The target is a MarR-family transcriptional regulator from Pseudomonadota. Its site is largely helical, with an arginine-bearing edge beside a stretch of nonpolar side chains, threonines and accessible backbone.

Target sequence: MSNDTQNIIRHWREAVPNDRLAHLIRDASRAFHRALQVRLAQHGVPFGHWTFLRILWESDGLTQKELSERAGVMEPTTFTAMKAMESLGYIVRKQLPTNKKNMYVYLSDEGRALKKLLVPLAEETNSVSIEGIAPEDIKTTRTVLLAMIENLARDELLQTTPTARRKSGAAAGRKLSGKAAGKDKADKSDKPAAGNKKAAA

The starting design was a helical minibinder of 76 residues: DSMFTDEDIELVAFLSVELKKIEDIEIIEKILSILKKKIDRFGADDDNDDDDDEAMYSTVVSLYLMYSQKLAKLLQ

Nothing here was measured; both the structures and the effects on binding are computed predictions.

## Step 1: F42Y and K73E

Once F42Y and K73E were introduced, the predicted interaction persisted essentially unaltered. Either ring at position 42, in helix 2, only grazed the target's arginine edge, and position 73 in helix 3 made no lasting contact with either charge. The starting design remained the current lead.

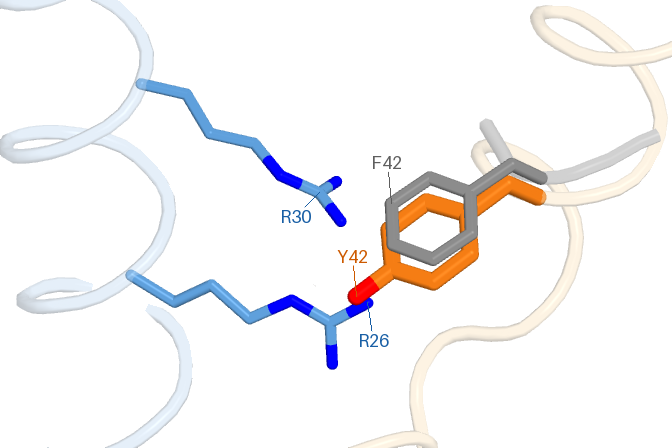
F42Y near target R26 and R30, with the old side chain gray, the new one orange and target residues blue. In every panel, a dashed line is a polar contact in that particular model; a bond that most other predictions lack is treated as absent in the text.

## Step 2: I9K

The I9K variant was assessed next, and its modelled binding was far stronger. In helix 1, isoleucine had rested against target T77 and T80. Lysine kept both contacts, reached target P76 and hydrogen-bonded to T77, while binder D49 gained a salt bridge to target R26. A long aliphatic stem with a polar tip plausibly suits threonines, which offer both methyl and hydroxyl groups. This became the current lead.

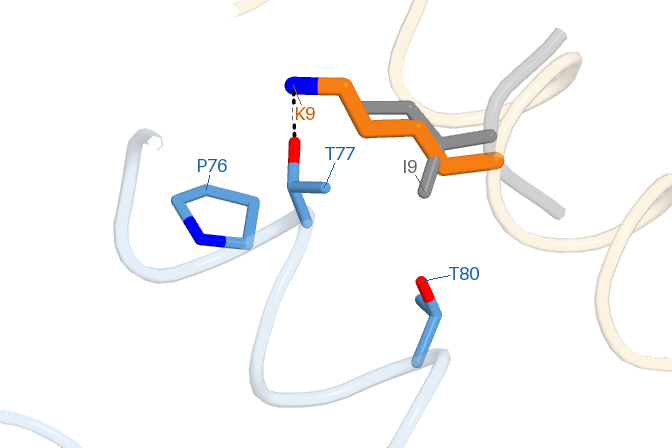
I9K beside target P76, T77 and T80.

## Step 3: D51S and D52N

In the D51S and D52N mutant, predicted binding was greatly diminished. Within helix 3, D51 had merely brushed target G72, but D52 had lain against target V73 and M74, hydrogen-bonding to the M74 backbone and to T77. Disturbing that anchor seems the likelier cause, although the substitutions came together and the variant could not be placed reliably. Neither was kept.

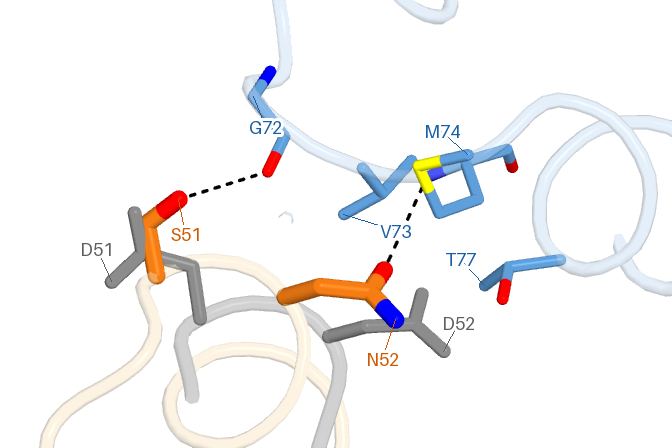
D51S and D52N with target G72, V73, M74 and T77.

## Step 4: K20F and S58Q

The K20F and S58Q variant showed improved computed binding and became the current lead. In helix 1, K20 had no stable partner, whereas phenylalanine settled against target G44 and L88. In helix 3, glutamine retained serine's hydrogen bonds to target Q37 and contact with F47, and extended to H33. Either added surface could have helped, despite the loss of binder D49's salt bridge.

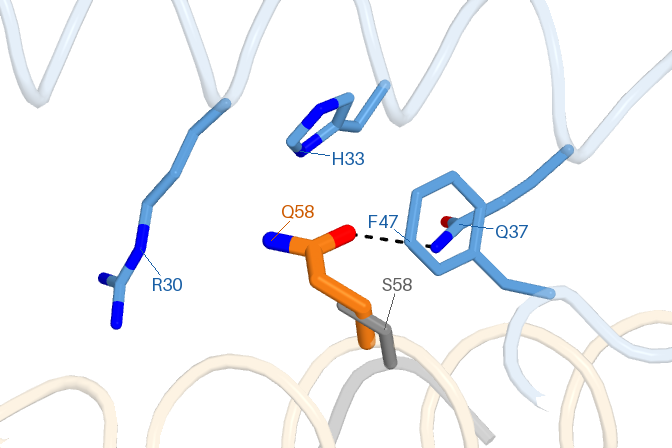
S58Q among target R30, H33, Q37 and F47.

## Step 5: Q58S and L65M

With Q58S and L65M, binding would probably be about the same. Returning to serine gave up target H33 and one hydrogen bond to Q37, while methionine, further along helix 3, added target A41 to leucine's contacts with Q37 and V38. The effects may have cancelled, or both may have been small. The current lead stood.

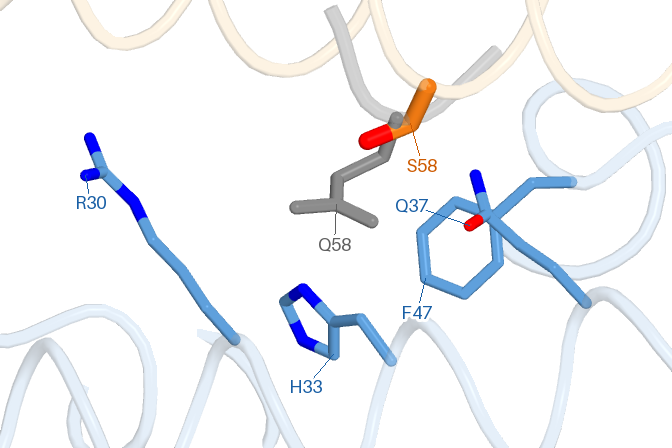
Q58S with target R30, H33, Q37 and F47.

## Step 6: L19G and T59N

Once L19G and T59N were introduced, the modelled interaction weakened sharply, and both were dropped. Asparagine preserved threonine's hydrogen bond to the target G48 backbone but lost its packing there. L19 had scarcely touched the target, yet glycine could destabilize helix 1, which would fit binder K9 losing its hold on target P76 and T77. This pair could not separate those explanations.

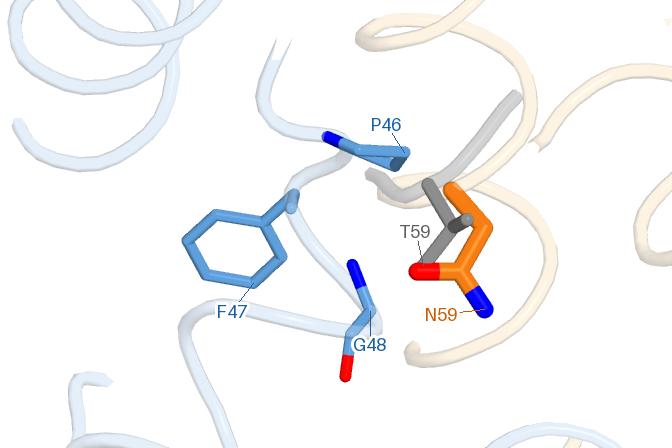
T59N beside target P46, F47 and G48.

## Step 7: Q58I

Here the variant was Q58I, and its predicted binding was far weaker than the current lead's. Isoleucine still contacted target H33 and F47, and its backbone still bonded to Q37, but the side-chain hydrogen bond disappeared, as did binder Y57's contact with target R30. Serine had lost those too in step 5 without evident cost, so a branched, nonpolar group may simply fit poorly beside Q37. Glutamine stayed.

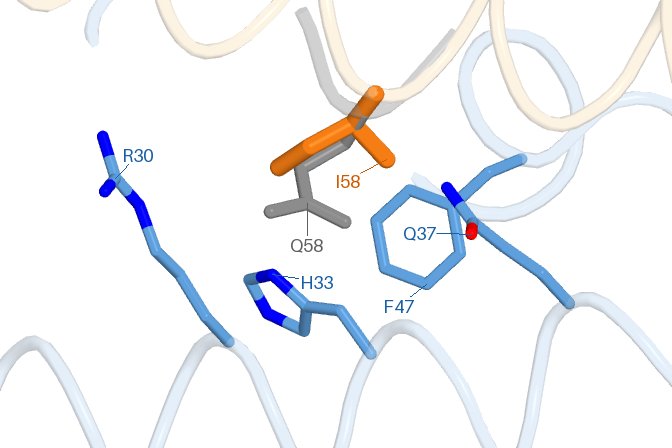
Q58I among target R30, H33, Q37 and F47.

## Step 8: A55F

In the A55F mutant, computed binding was enhanced. The small alanine in helix 3 had hardly reached target V73; the ring contacted G48, T51, F52, V73 and T77. It apparently filled a vacant, fairly nonpolar hollow without displacing other contacts. A55F was carried forward.

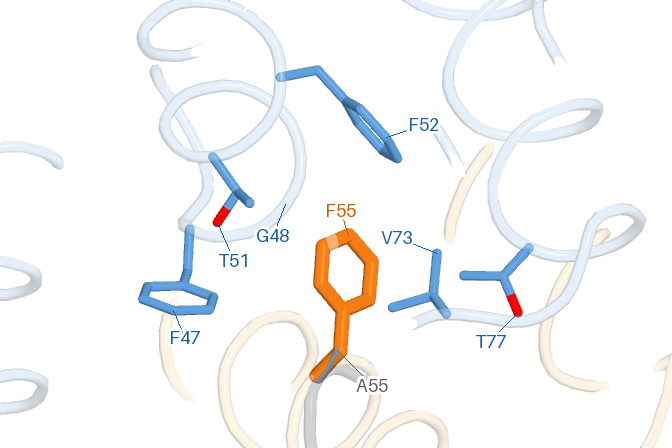
A55F with target F47, G48, T51, F52, V73 and T77.

## Step 9: L19F and D51P

The L19F and D51P variant showed improved predicted binding and became the current lead. Phenylalanine turned a glancing approach to target G44 into real packing, and glycine leaves room for a ring to approach the backbone. Proline only skimmed target G72 and V73, but might have steadied the start of helix 3. Neither substitution can be credited alone.

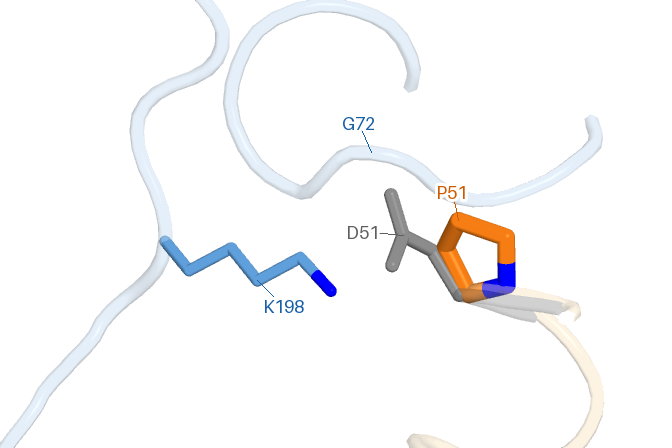
D51P with target G72 and K198.

## Step 10: L63V

If L63V were made, binding would probably be little affected. The shorter side chain in helix 3 largely withdrew from target P46, while binder Q69 gained a hydrogen bond to the target Q42 backbone. Leucine's contact looked dispensable, but the current lead was retained.

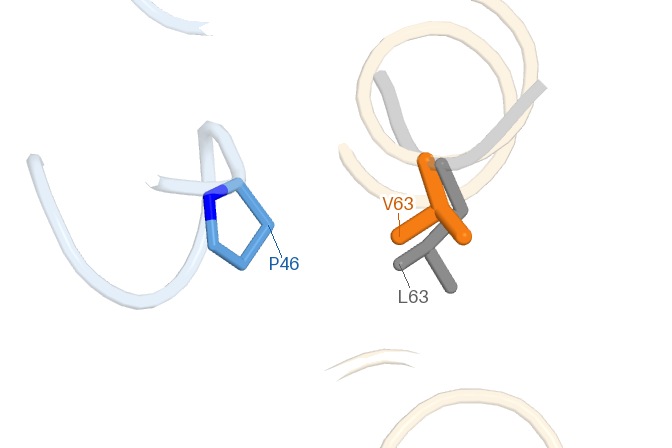
L63V beside target P46.

## Step 11: S16Y and M66N

Once S16Y and M66N were in place, the predicted interaction weakened greatly. Tyrosine, replacing a marginal serine in helix 1, reached target A84 and bonded to the F47 backbone, but binder K9 lost target T77 and binder A13 lost T80. Asparagine kept only target P46 from methionine's A41, G44 and P46 patch. Crowding of helix 1 and lost nonpolar cover were both plausible causes. Neither substitution was kept.

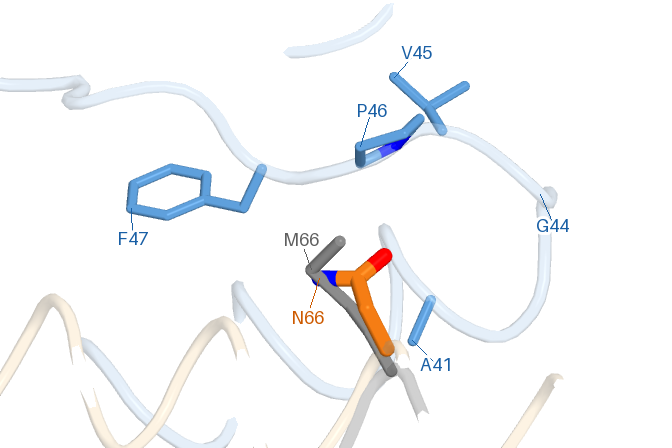
M66N near target A41, G44, V45, P46 and F47.

## Step 12: D47A

For the D47A variant, modelled binding was on par with the current lead's. Alanine removed this loop residue's salt bridge to target R20 and made no lasting contact of its own. Such ion pairs often contribute little when water competes for them, which may have applied here. The current lead kept D47.

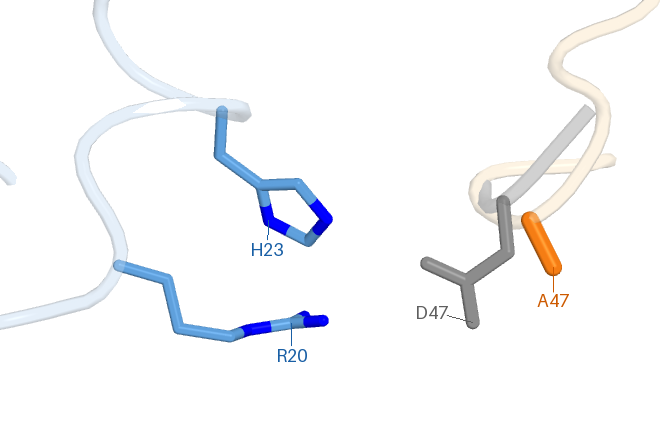
D47A near target R20 and H23.

## Step 13: T59L and V61W

In the T59L and V61W mutant, predicted binding was diminished, and the pair was set aside. Leucine touched target P46 but gave up threonine's packing and hydrogen bond at G48. Tryptophan lay against target R34, where valine had only brushed Q37, and binder F19 lost target G44. Leaving the G48 backbone without its polar partner was a reasonable, though unisolated, explanation.

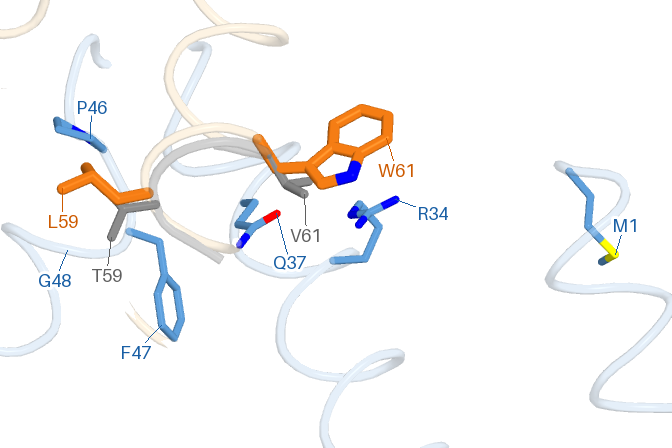
T59L and V61W with target R34, Q37, P46, F47 and G48.

## Step 14: Q58F and M66Y

The Q58F and M66Y variant showed greatly reduced computed binding and was not kept. Phenylalanine reached target R30 but sacrificed the side-chain hydrogen bond to Q37. Tyrosine added target L40 and V45, including a hydrogen bond to the V45 backbone. Meanwhile binder Y57, S62 and Q69 lost packing, suggesting that the bulkier rings disturbed the seating of helix 3.

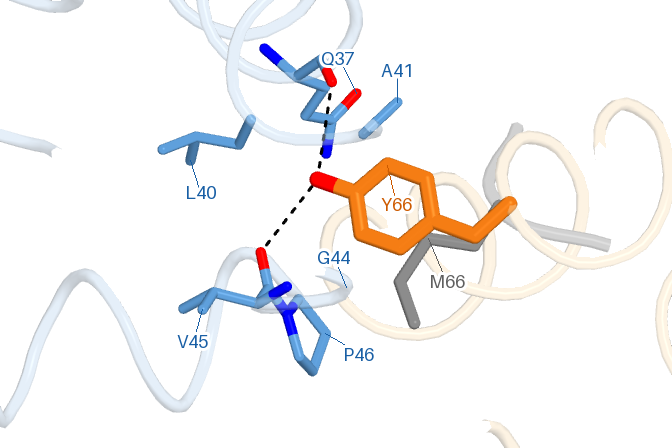
M66Y among target L40, A41, G44, V45 and P46.

## Step 15: F55Q and S62T

With F55Q and S62T, binding would probably be severely compromised. The binder adopted a different pose, with glutamine against target V73 and M74 and threonine against T77. The ring's broad packing was gone, along with serine's fit against target P46 and F47 and its hydrogen bond to the F47 backbone. Either loss might have unseated the binder, and the current lead stood.

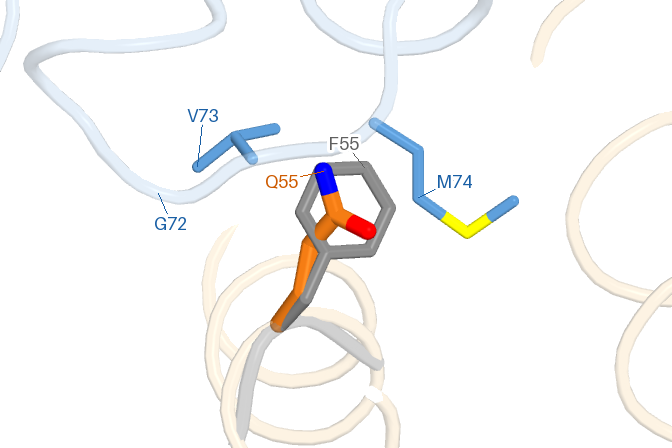
F55Q near target G72, V73 and M74, with the old binder laid onto the new pose.

## Step 16: D46P and F55N

Once D46P and F55N were introduced, the modelled interaction weakened. In the loop, proline preserved the backbone hydrogen bond to target R26 but lost the salt bridge. Asparagine bonded to target T51 and touched V73, abandoning G48, F52 and T77. The new bond probably could not replace the ring, although the lost charge may also have mattered. Both were dropped.

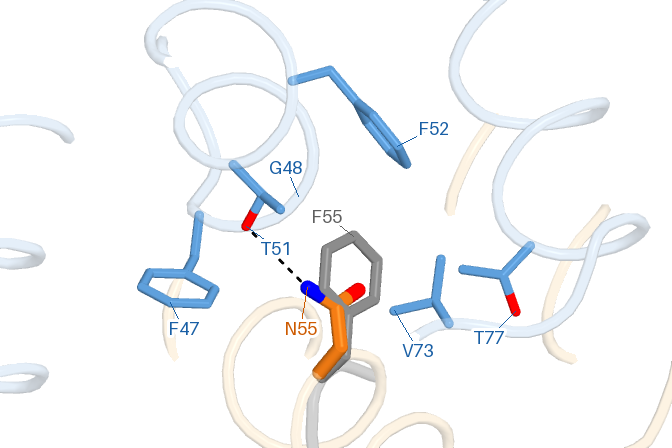
F55N with target F47, G48, T51, F52, V73 and T77.

## Step 17: T59N and L65I

The T59N and L65I variant had predicted binding on par with the current lead, which stayed. Asparagine again kept the hydrogen bond to target G48, and isoleucine added target A41 to Q37 and V38. Unless isoleucine or the intervening substitutions compensated, this pointed to L19G as the main liability in step 6.

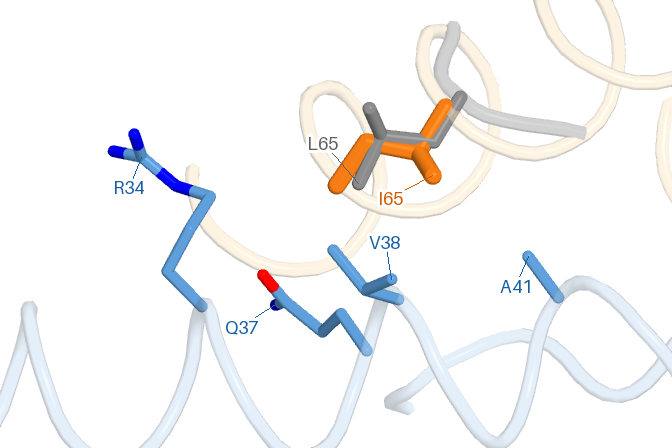
L65I beside target R34, Q37, V38 and A41.

## What the predictions favor

The best design came from step 9 and carried I9K, L19F, K20F, D51P, A55F and S58Q. It was predicted to bind far better than the start, with a confidently modelled interface.

Final sequence: DSMFTDEDKELVAFLSVEFFKIEDIEIIEKILSILKKKIDRFGADDDNDDPDDEFMYQTVVSLYLMYSQKLAKLLQ

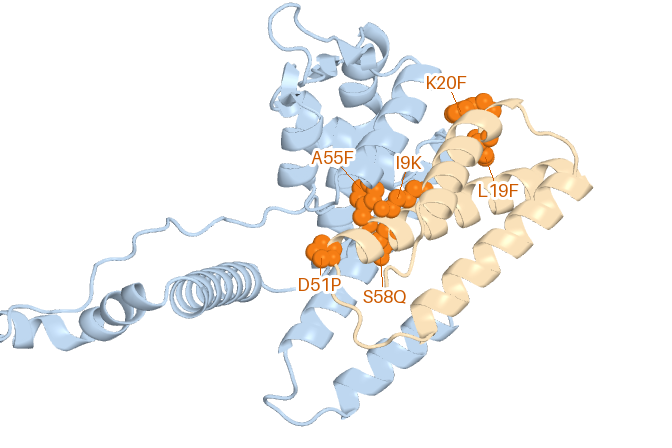
The final complex, with the target pale blue, the binder pale orange and side chains that differ from the start as orange spheres.

The predictions favor a helix 3 that combines nonpolar packing with hydrogen bonds to the target backbone. That means aspartate at 52 for target M74 and T77, phenylalanine at 55 beside target F52, a small polar residue at 59 for target G48, and serine at 62 for target F47. Position 58 suits glutamine or serine, 65 accepts several nonpolar side chains, and 66 fared best as methionine. On helix 1, they favor lysine at 9 against the target threonines and rings at 19 and 20 near target G44. Only the preferences at 9, 55 and 58 have support from single substitutions.

They disfavor isoleucine at 58 and, on the evidence of paired substitutions, polar replacements at 55, glycine at 19, leucine at 59, neutralizing 52, and large rings at both 58 and 66. Binder positions 42, 47, 63 and 73 appeared more forgiving.